# Editing a minibinder against TusB

The starting design is a 92-residue minibinder that lays its first helix across a helix of the bacterial sulfurtransferase complex subunit TusB. A loop then leads into the binder's first strand, which pairs with a strand near the target's C terminus.

Target sequence: MAMLHIVNKSPFERVAFESCLNHASAGDSILMIEDAAVGAVKNTRFSESIEAALKDKSVYVLSGDLAARGLSEDRIITGVTAVDYAGFVDLTVDNDTTQSWL

Starting design: SEAEEEALIRARRRPILADFIQVLPPGARLRERFAEEGGEEVYIVRLEQEGLTLERSARISDLLNERGFRRFRRRLRAALAEFRAEVRRARQ

Backbone model:
Amino acid sequence: MAMLHIVNKSPFERVAFESCLNHASAGDSILMIEDAAVGAVKNTRFSESIEAALKDKSVYVLSGDLAARGLSEDRIITGVTAVDYAGFVDLTVDNDTTQSWL
Amino acid sequence: SEAEEEALIRARRRPILADFIQVLPPGARLRERFAEEGGEEVYIVRLEQEGLTLERSARISDLLNERGFRRFRRRLRAALAEFRAEVRRARQ
Repeated sequence: MAMLHIVNKSPFERVAFESCLNHASAGDSILMIEDAAVGAVKNTRFSESIEAALKDKSVYVLSGDLAARGLSEDRIITGVTAVDYAGFVDLTVDNDTTQSWL
Repeated sequence: SEAEEEALIRARRRPILADFIQVLPPGARLRERFAEEGGEEVYIVRLEQEGLTLERSARISDLLNERGFRRFRRRLRAALAEFRAEVRRARQ
């Protein structure tokens, strides 16, 4: 009964990403898309929050949105998985509920 | 076979879900479920946002039929476009 959470706003601009992390349950998946992709990068003030989430959740970032922002995959936090659009669809198929955050 | 039908249903769900995620509004919840209605198995997809609900269903037999699948997907895409417009109006 796992849920897919989708965040599209930068954690440096909006609180929705923090709200998602605070409400997600163990075993849930979190996917960063659009501007939220910047939250996947190593060594930022947000990295510790993602590393904590990885302890009991799966964390993903859309590779096209990293590329669109000039961010290479080797700069993302260890444990975060970059997925393409087909992988995004697979995440939706594999979870019976998908929640997008404001 | 049952395995072949399950695989085809999974394959048919992919483009349906792709249509939703391409336009998924912020603050929305998308849920799928299977149920029995009148002795037939049905697929149900539901999208909620801003107190508004879009829900559509198809018999599994229709999803296993190519013409039935294309008809359901077409109608669902139209309903989704109307739903998005409704949500935008509610936000104004």

None of these binders has been made or assayed; all structures and binding effects are predictions.

On the binder's helix, R10 and R14 form salt bridges with TusB D94 and D90, respectively, while L17 and I21 cover a patch formed by TusB Y85, F88, V89, T92 and V93. Along the strand, A28, L30 and T32's predecessor E32 make backbone hydrogen bonds with TusB S100, T98 and D96.

Each variant is compared with its parent, the best design up to that point. Residues belong to the binder unless assigned to TusB.

## R13K

In the helix, R13 donates a hydrogen bond to the backbone of TusB V93. Carrying R13K, the modelled complex appears less stable than the parent. Lysine only grazes V93, and a new contact between E32 and TusB D96 does not compensate. The charge is unchanged, so arginine's reach and hydrogen-bonding geometry probably matter.

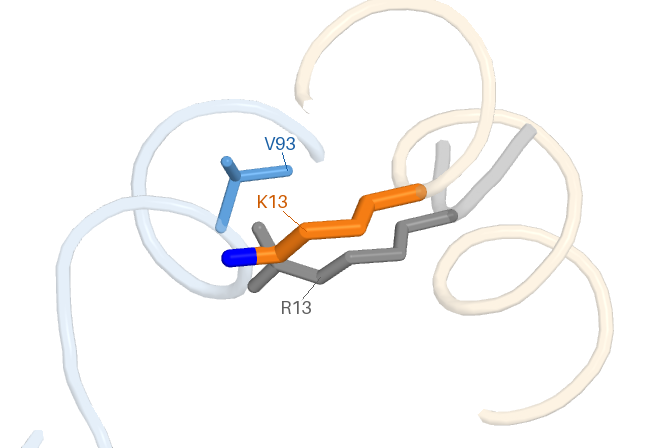
R13K beside TusB V93, with the old side chain gray, the new one orange and target residues blue. Dashes in these pictures mark polar contacts in a single prediction; a bond that most other predictions lack is treated as absent in the text.

## L30A

L30 sits in the strand, paired through its backbone with TusB T98. The prediction for L30A is a large loss in affinity. No reliable bound arrangement emerges. Alanine could make the same backbone bond, which suggests that leucine's bulk helps hold the strand in position.

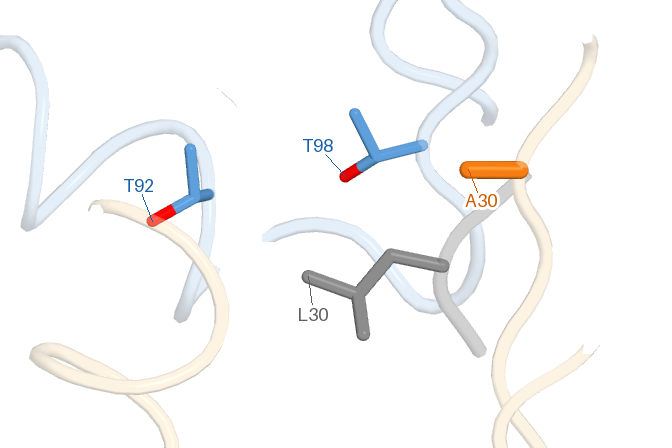
L30A with TusB T92 and T98.

## P26R

The loop residue P26 rests against TusB L102. For binding the target, P26R is predicted to be beneficial, and it becomes the parent. Arginine only brushes TusB S100 and L102, and G27 loses its bond to the S100 backbone. These contacts do not explain the gain, although removing proline may let the loop settle differently.

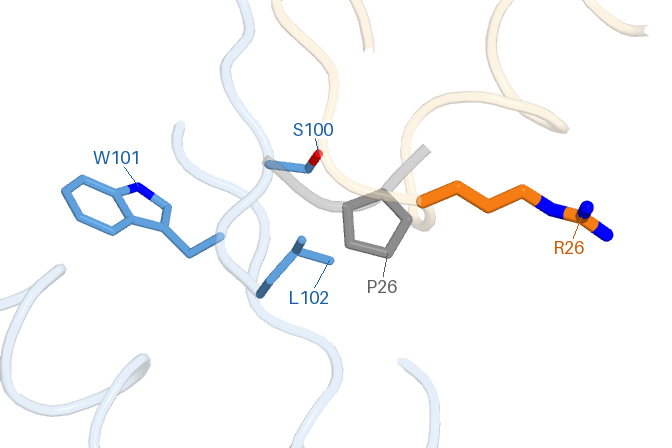
P26R with TusB S100, W101 and L102.

## R31F

On the strand, R31 makes only marginal contact with TusB D96 and T97. The computed effect of R31F is unfavorable for binding. The ring does lie against T97, but that contact may not repay the loss of a positive, water-compatible side chain near the acidic D96.

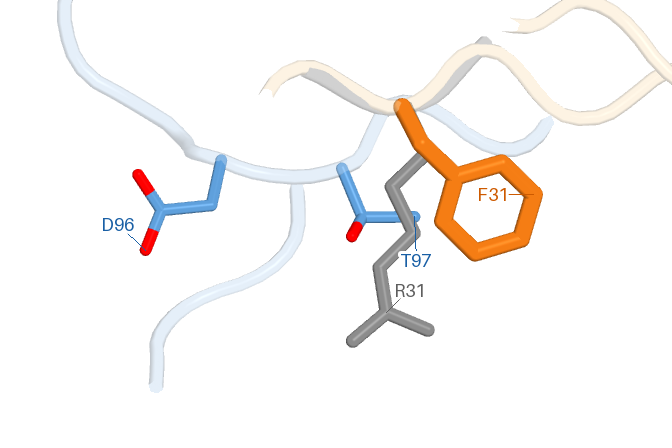
R31F with TusB D96 and T97.

## R13Q

This edit puts a neutral amide in place of the arginine that bonds to the TusB V93 backbone. In prediction, the R13Q variant looks like a far worse binder than the parent. It cannot be placed on the target with confidence. Glutamine is shorter and uncharged, and together with R13K the result suggests a need for the guanidinium group.

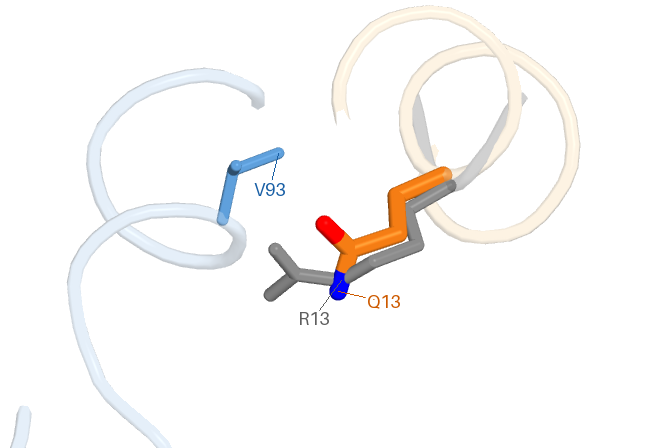
R13Q laid onto the parent's pose, beside TusB V93.

## R29H

From the strand, R29 lies across TusB T97 and hydrogen-bonds to TusB Q99. With R29H, the predicted complex appears much less stable than the parent. The binding geometry becomes uncertain, plausibly because histidine is too short and rigid to serve both contacts.

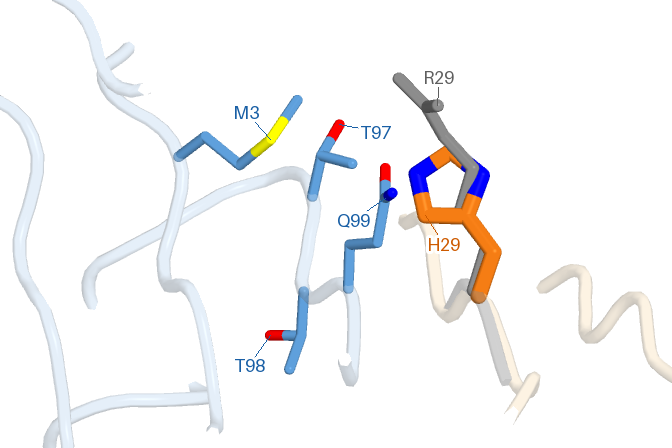
R29H laid onto the parent's pose, with TusB M3, T97, T98 and Q99.

## E32T

Farther along the strand, E32 pairs with the backbone of TusB D96. The modelling points to a probable gain in affinity for E32T, so the parent now carries P26R+E32T. Threonine keeps the backbone bond, and R10 gains a salt bridge with TusB D90. Threonine's preference for strands may help, as may removing a negative charge beside D96.

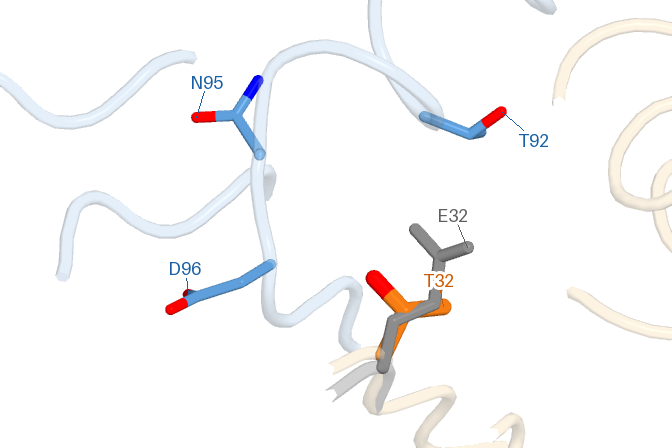
E32T with TusB T92, N95 and D96.

## A28L

At the start of the strand, A28 uses its backbone to hydrogen-bond with TusB S100. As far as predicted binding goes, A28L is strongly detrimental. The binder shifts, and the L28 backbone bonds to TusB N8 instead. R13 gains contacts, but R10 loses TusB D90 and L24 leaves TusB I6 and T98. Leucine seems too bulky for the original pairing.

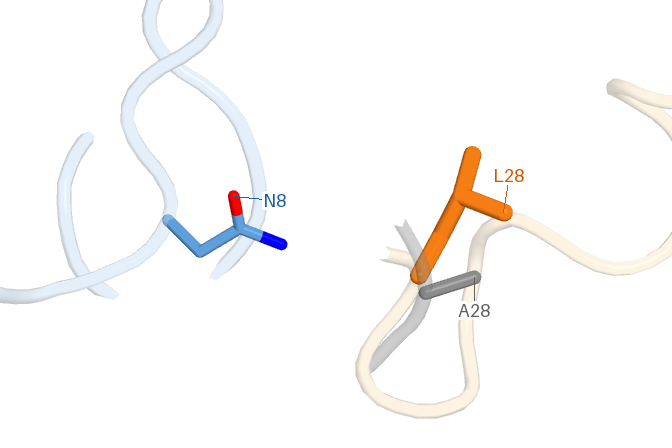
A28L near TusB N8, with the parent laid onto the new pose.

## L24M

In the current parent, L24 at the helix's end nestles against TusB I6 and T98, and its backbone bonds to TusB S100. L24M has an unfavorable computed effect on binding. Methionine retains the T98 and S100 contacts but loses I6, suggesting that branched leucine fills this spot better.

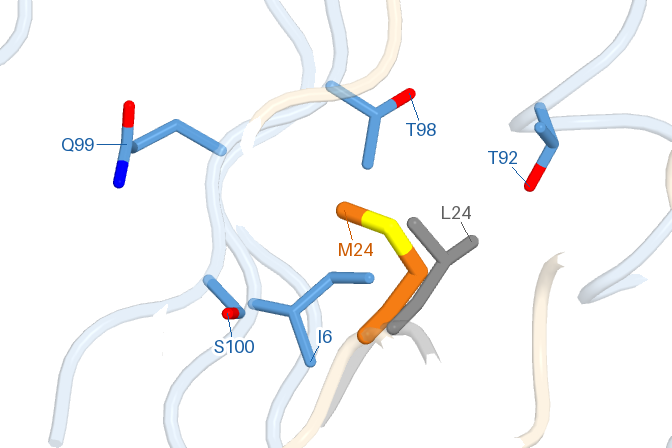
L24M with TusB I6, T92, T98, Q99 and S100.

## P25D

In the parent's loop, P25 touches TusB I33 and makes a backbone hydrogen bond to TusB N8. The modelled P25D variant looks like a worse binder than the parent. Aspartate trades those contacts for a backbone bond to TusB S100. Although I21, R26 and A28 gain contacts, A18 and L24 lose packing. Proline's rigid, nonpolar ring probably helps seat the loop and adjoining helix.

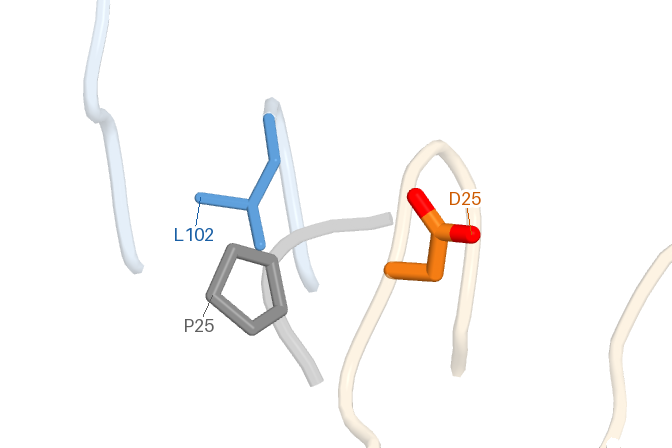
P25D with TusB L102, the parent laid onto the new pose.

## R31K

R31 now rests against TusB T97. Carrying R31K, the computed complex appears about as stable as the parent, which is retained. Lysine preserves the contact. Set beside R31F, this suggests that a flexible, positive side chain is enough here.

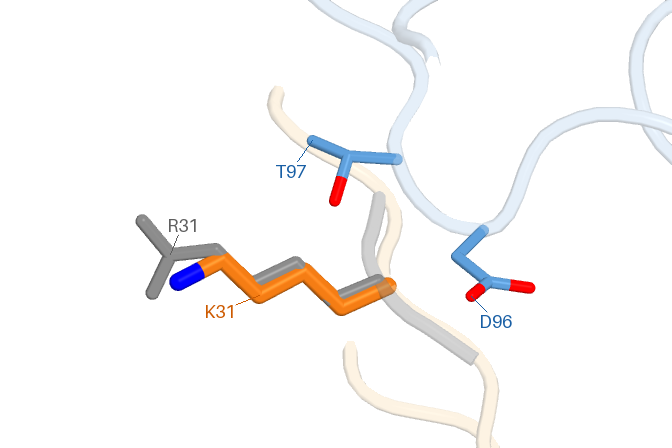
R31K with TusB D96 and T97.

## A28G

This edit removes the methyl group from A28, the strand partner of TusB S100. The prediction for A28G is probably no real difference in affinity, and alanine stays. Glycine keeps the backbone pairing but drops the additional bond to S100, while I21 gains contact with TusB T92. Smallness seems to matter more than the methyl itself.

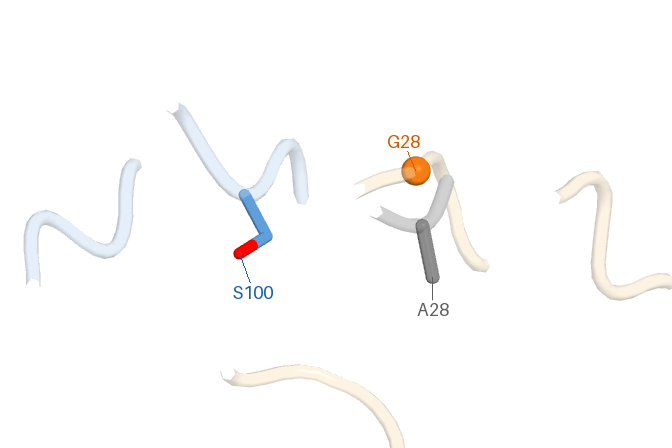
A28G with TusB S100.

## L30F

An aromatic residue replaces the leucine paired with TusB T98. For binding the target, L30F is predicted to be highly detrimental. The binder shifts so that F30 leans on T98 but pairs with TusB S100. Despite new helix contacts, R10 loses TusB D90 and L24 loses TusB I6 and T98. The ring apparently does not fit the original strand alignment.

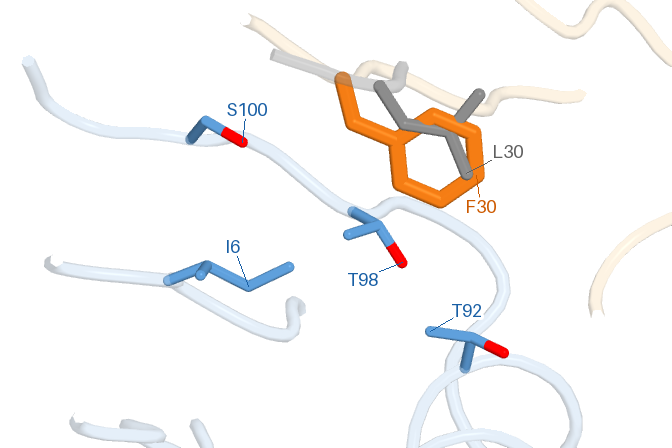
L30F with TusB I6, T92, T98 and S100, the parent laid onto the new pose.

## L30M

Methionine replaces the same leucine opposite TusB T98. The expected effect of L30M on binding is neutral, and the parent is kept. The backbone bond survives, though L24 loses contact with TusB I6. A flexible nonpolar chain of about leucine's size seems an adequate substitute.

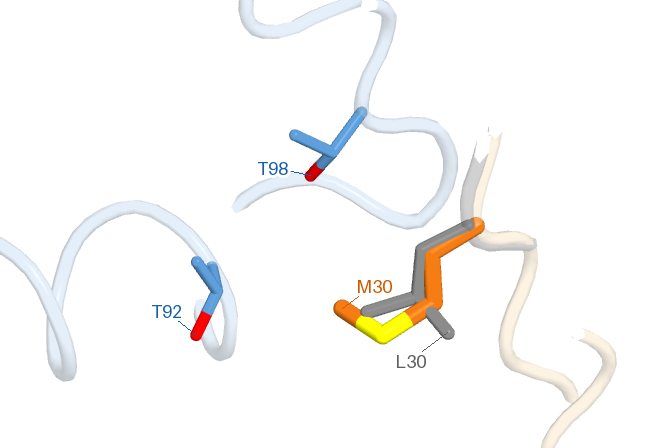
L30M with TusB T92 and T98.

## R10Y

On the helix, R10 forms salt bridges with TusB D90 and D94 and touches TusB V93. The R10Y variant is predicted to bind neither better nor worse than the parent, so arginine remains. Tyrosine lies against V93 and D94 and hydrogen-bonds to D94, while R13 adds packing against V93. These contacts may offset the lost salt bridges.

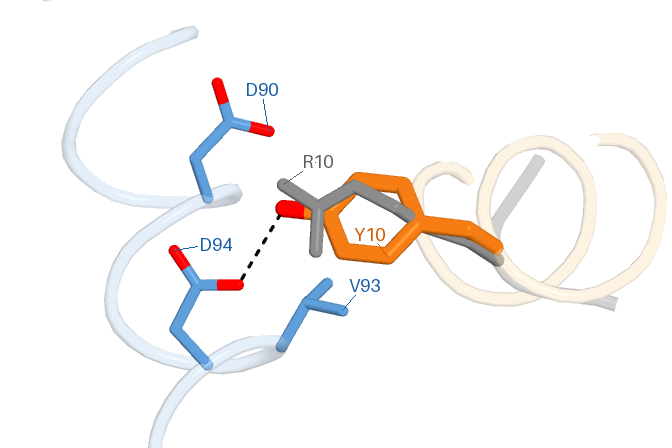
R10Y with TusB D90, V93 and D94.

## L30Y

Tyrosine replaces L30, the backbone partner of TusB T98. With L30Y, the modelled complex appears far less stable than the parent. Y30 touches T98 but loses the backbone bond, and L24 loses TusB I6, T98 and S100, although I21 gains TusB T92. As with phenylalanine, aromatic bulk probably crowds the junction of helix and strand.

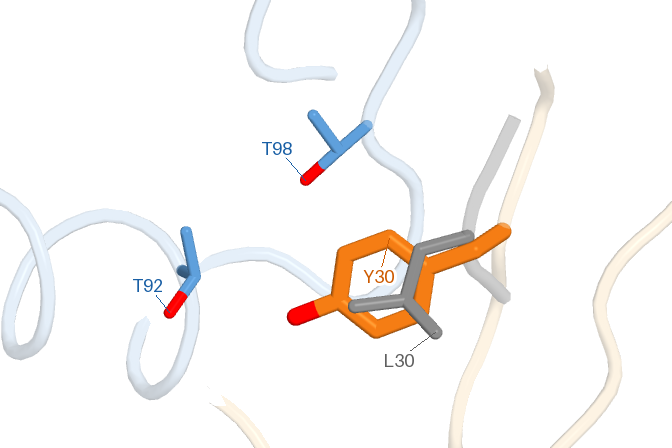
L30Y with TusB T92 and T98.

## The resulting design

The best design overall is P26R+E32T, predicted to bind far better than the start, with a confidently modelled interface.

Final sequence: SEAEEEALIRARRRPILADFIQVLPRGARLRTRFAEEGGEEVYIVRLEQEGLTLERSARISDLLNERGFRRFRRRLRAALAEFRAEVRRARQ

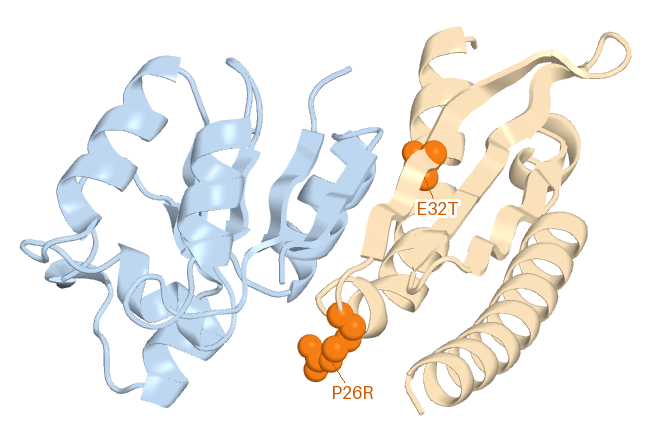
The whole final complex, with TusB pale blue, the binder pale orange and the P26R+E32T side chains as orange spheres.

## What TusB wants from a binder

The predictions favor a helix that covers the TusB patch from Y85 to V93 with nonpolar L17, A18 and I21, and reaches TusB I6 and T98 with L24. R10 and R14 meet the acidic TusB D90 and D94, though tyrosine also serves at position 10. Position 13 favors arginine over lysine or glutamine. The roles of positions 14, 17, 18 and 21 rest on modelled contacts alone, since none is edited.

They also favor a strand paired with TusB D96, T98 and S100. This calls for a small residue at binder position 28, arginine at 29, leucine or methionine at 30, arginine or lysine at 31, and threonine over glutamate at 32. In the loop, proline is preferred to aspartate at 25, and arginine to proline at 26. The choices most worth avoiding, for their large predicted losses, are glutamine at 13, leucine at 28, histidine at 29, and alanine or an aromatic ring at 30.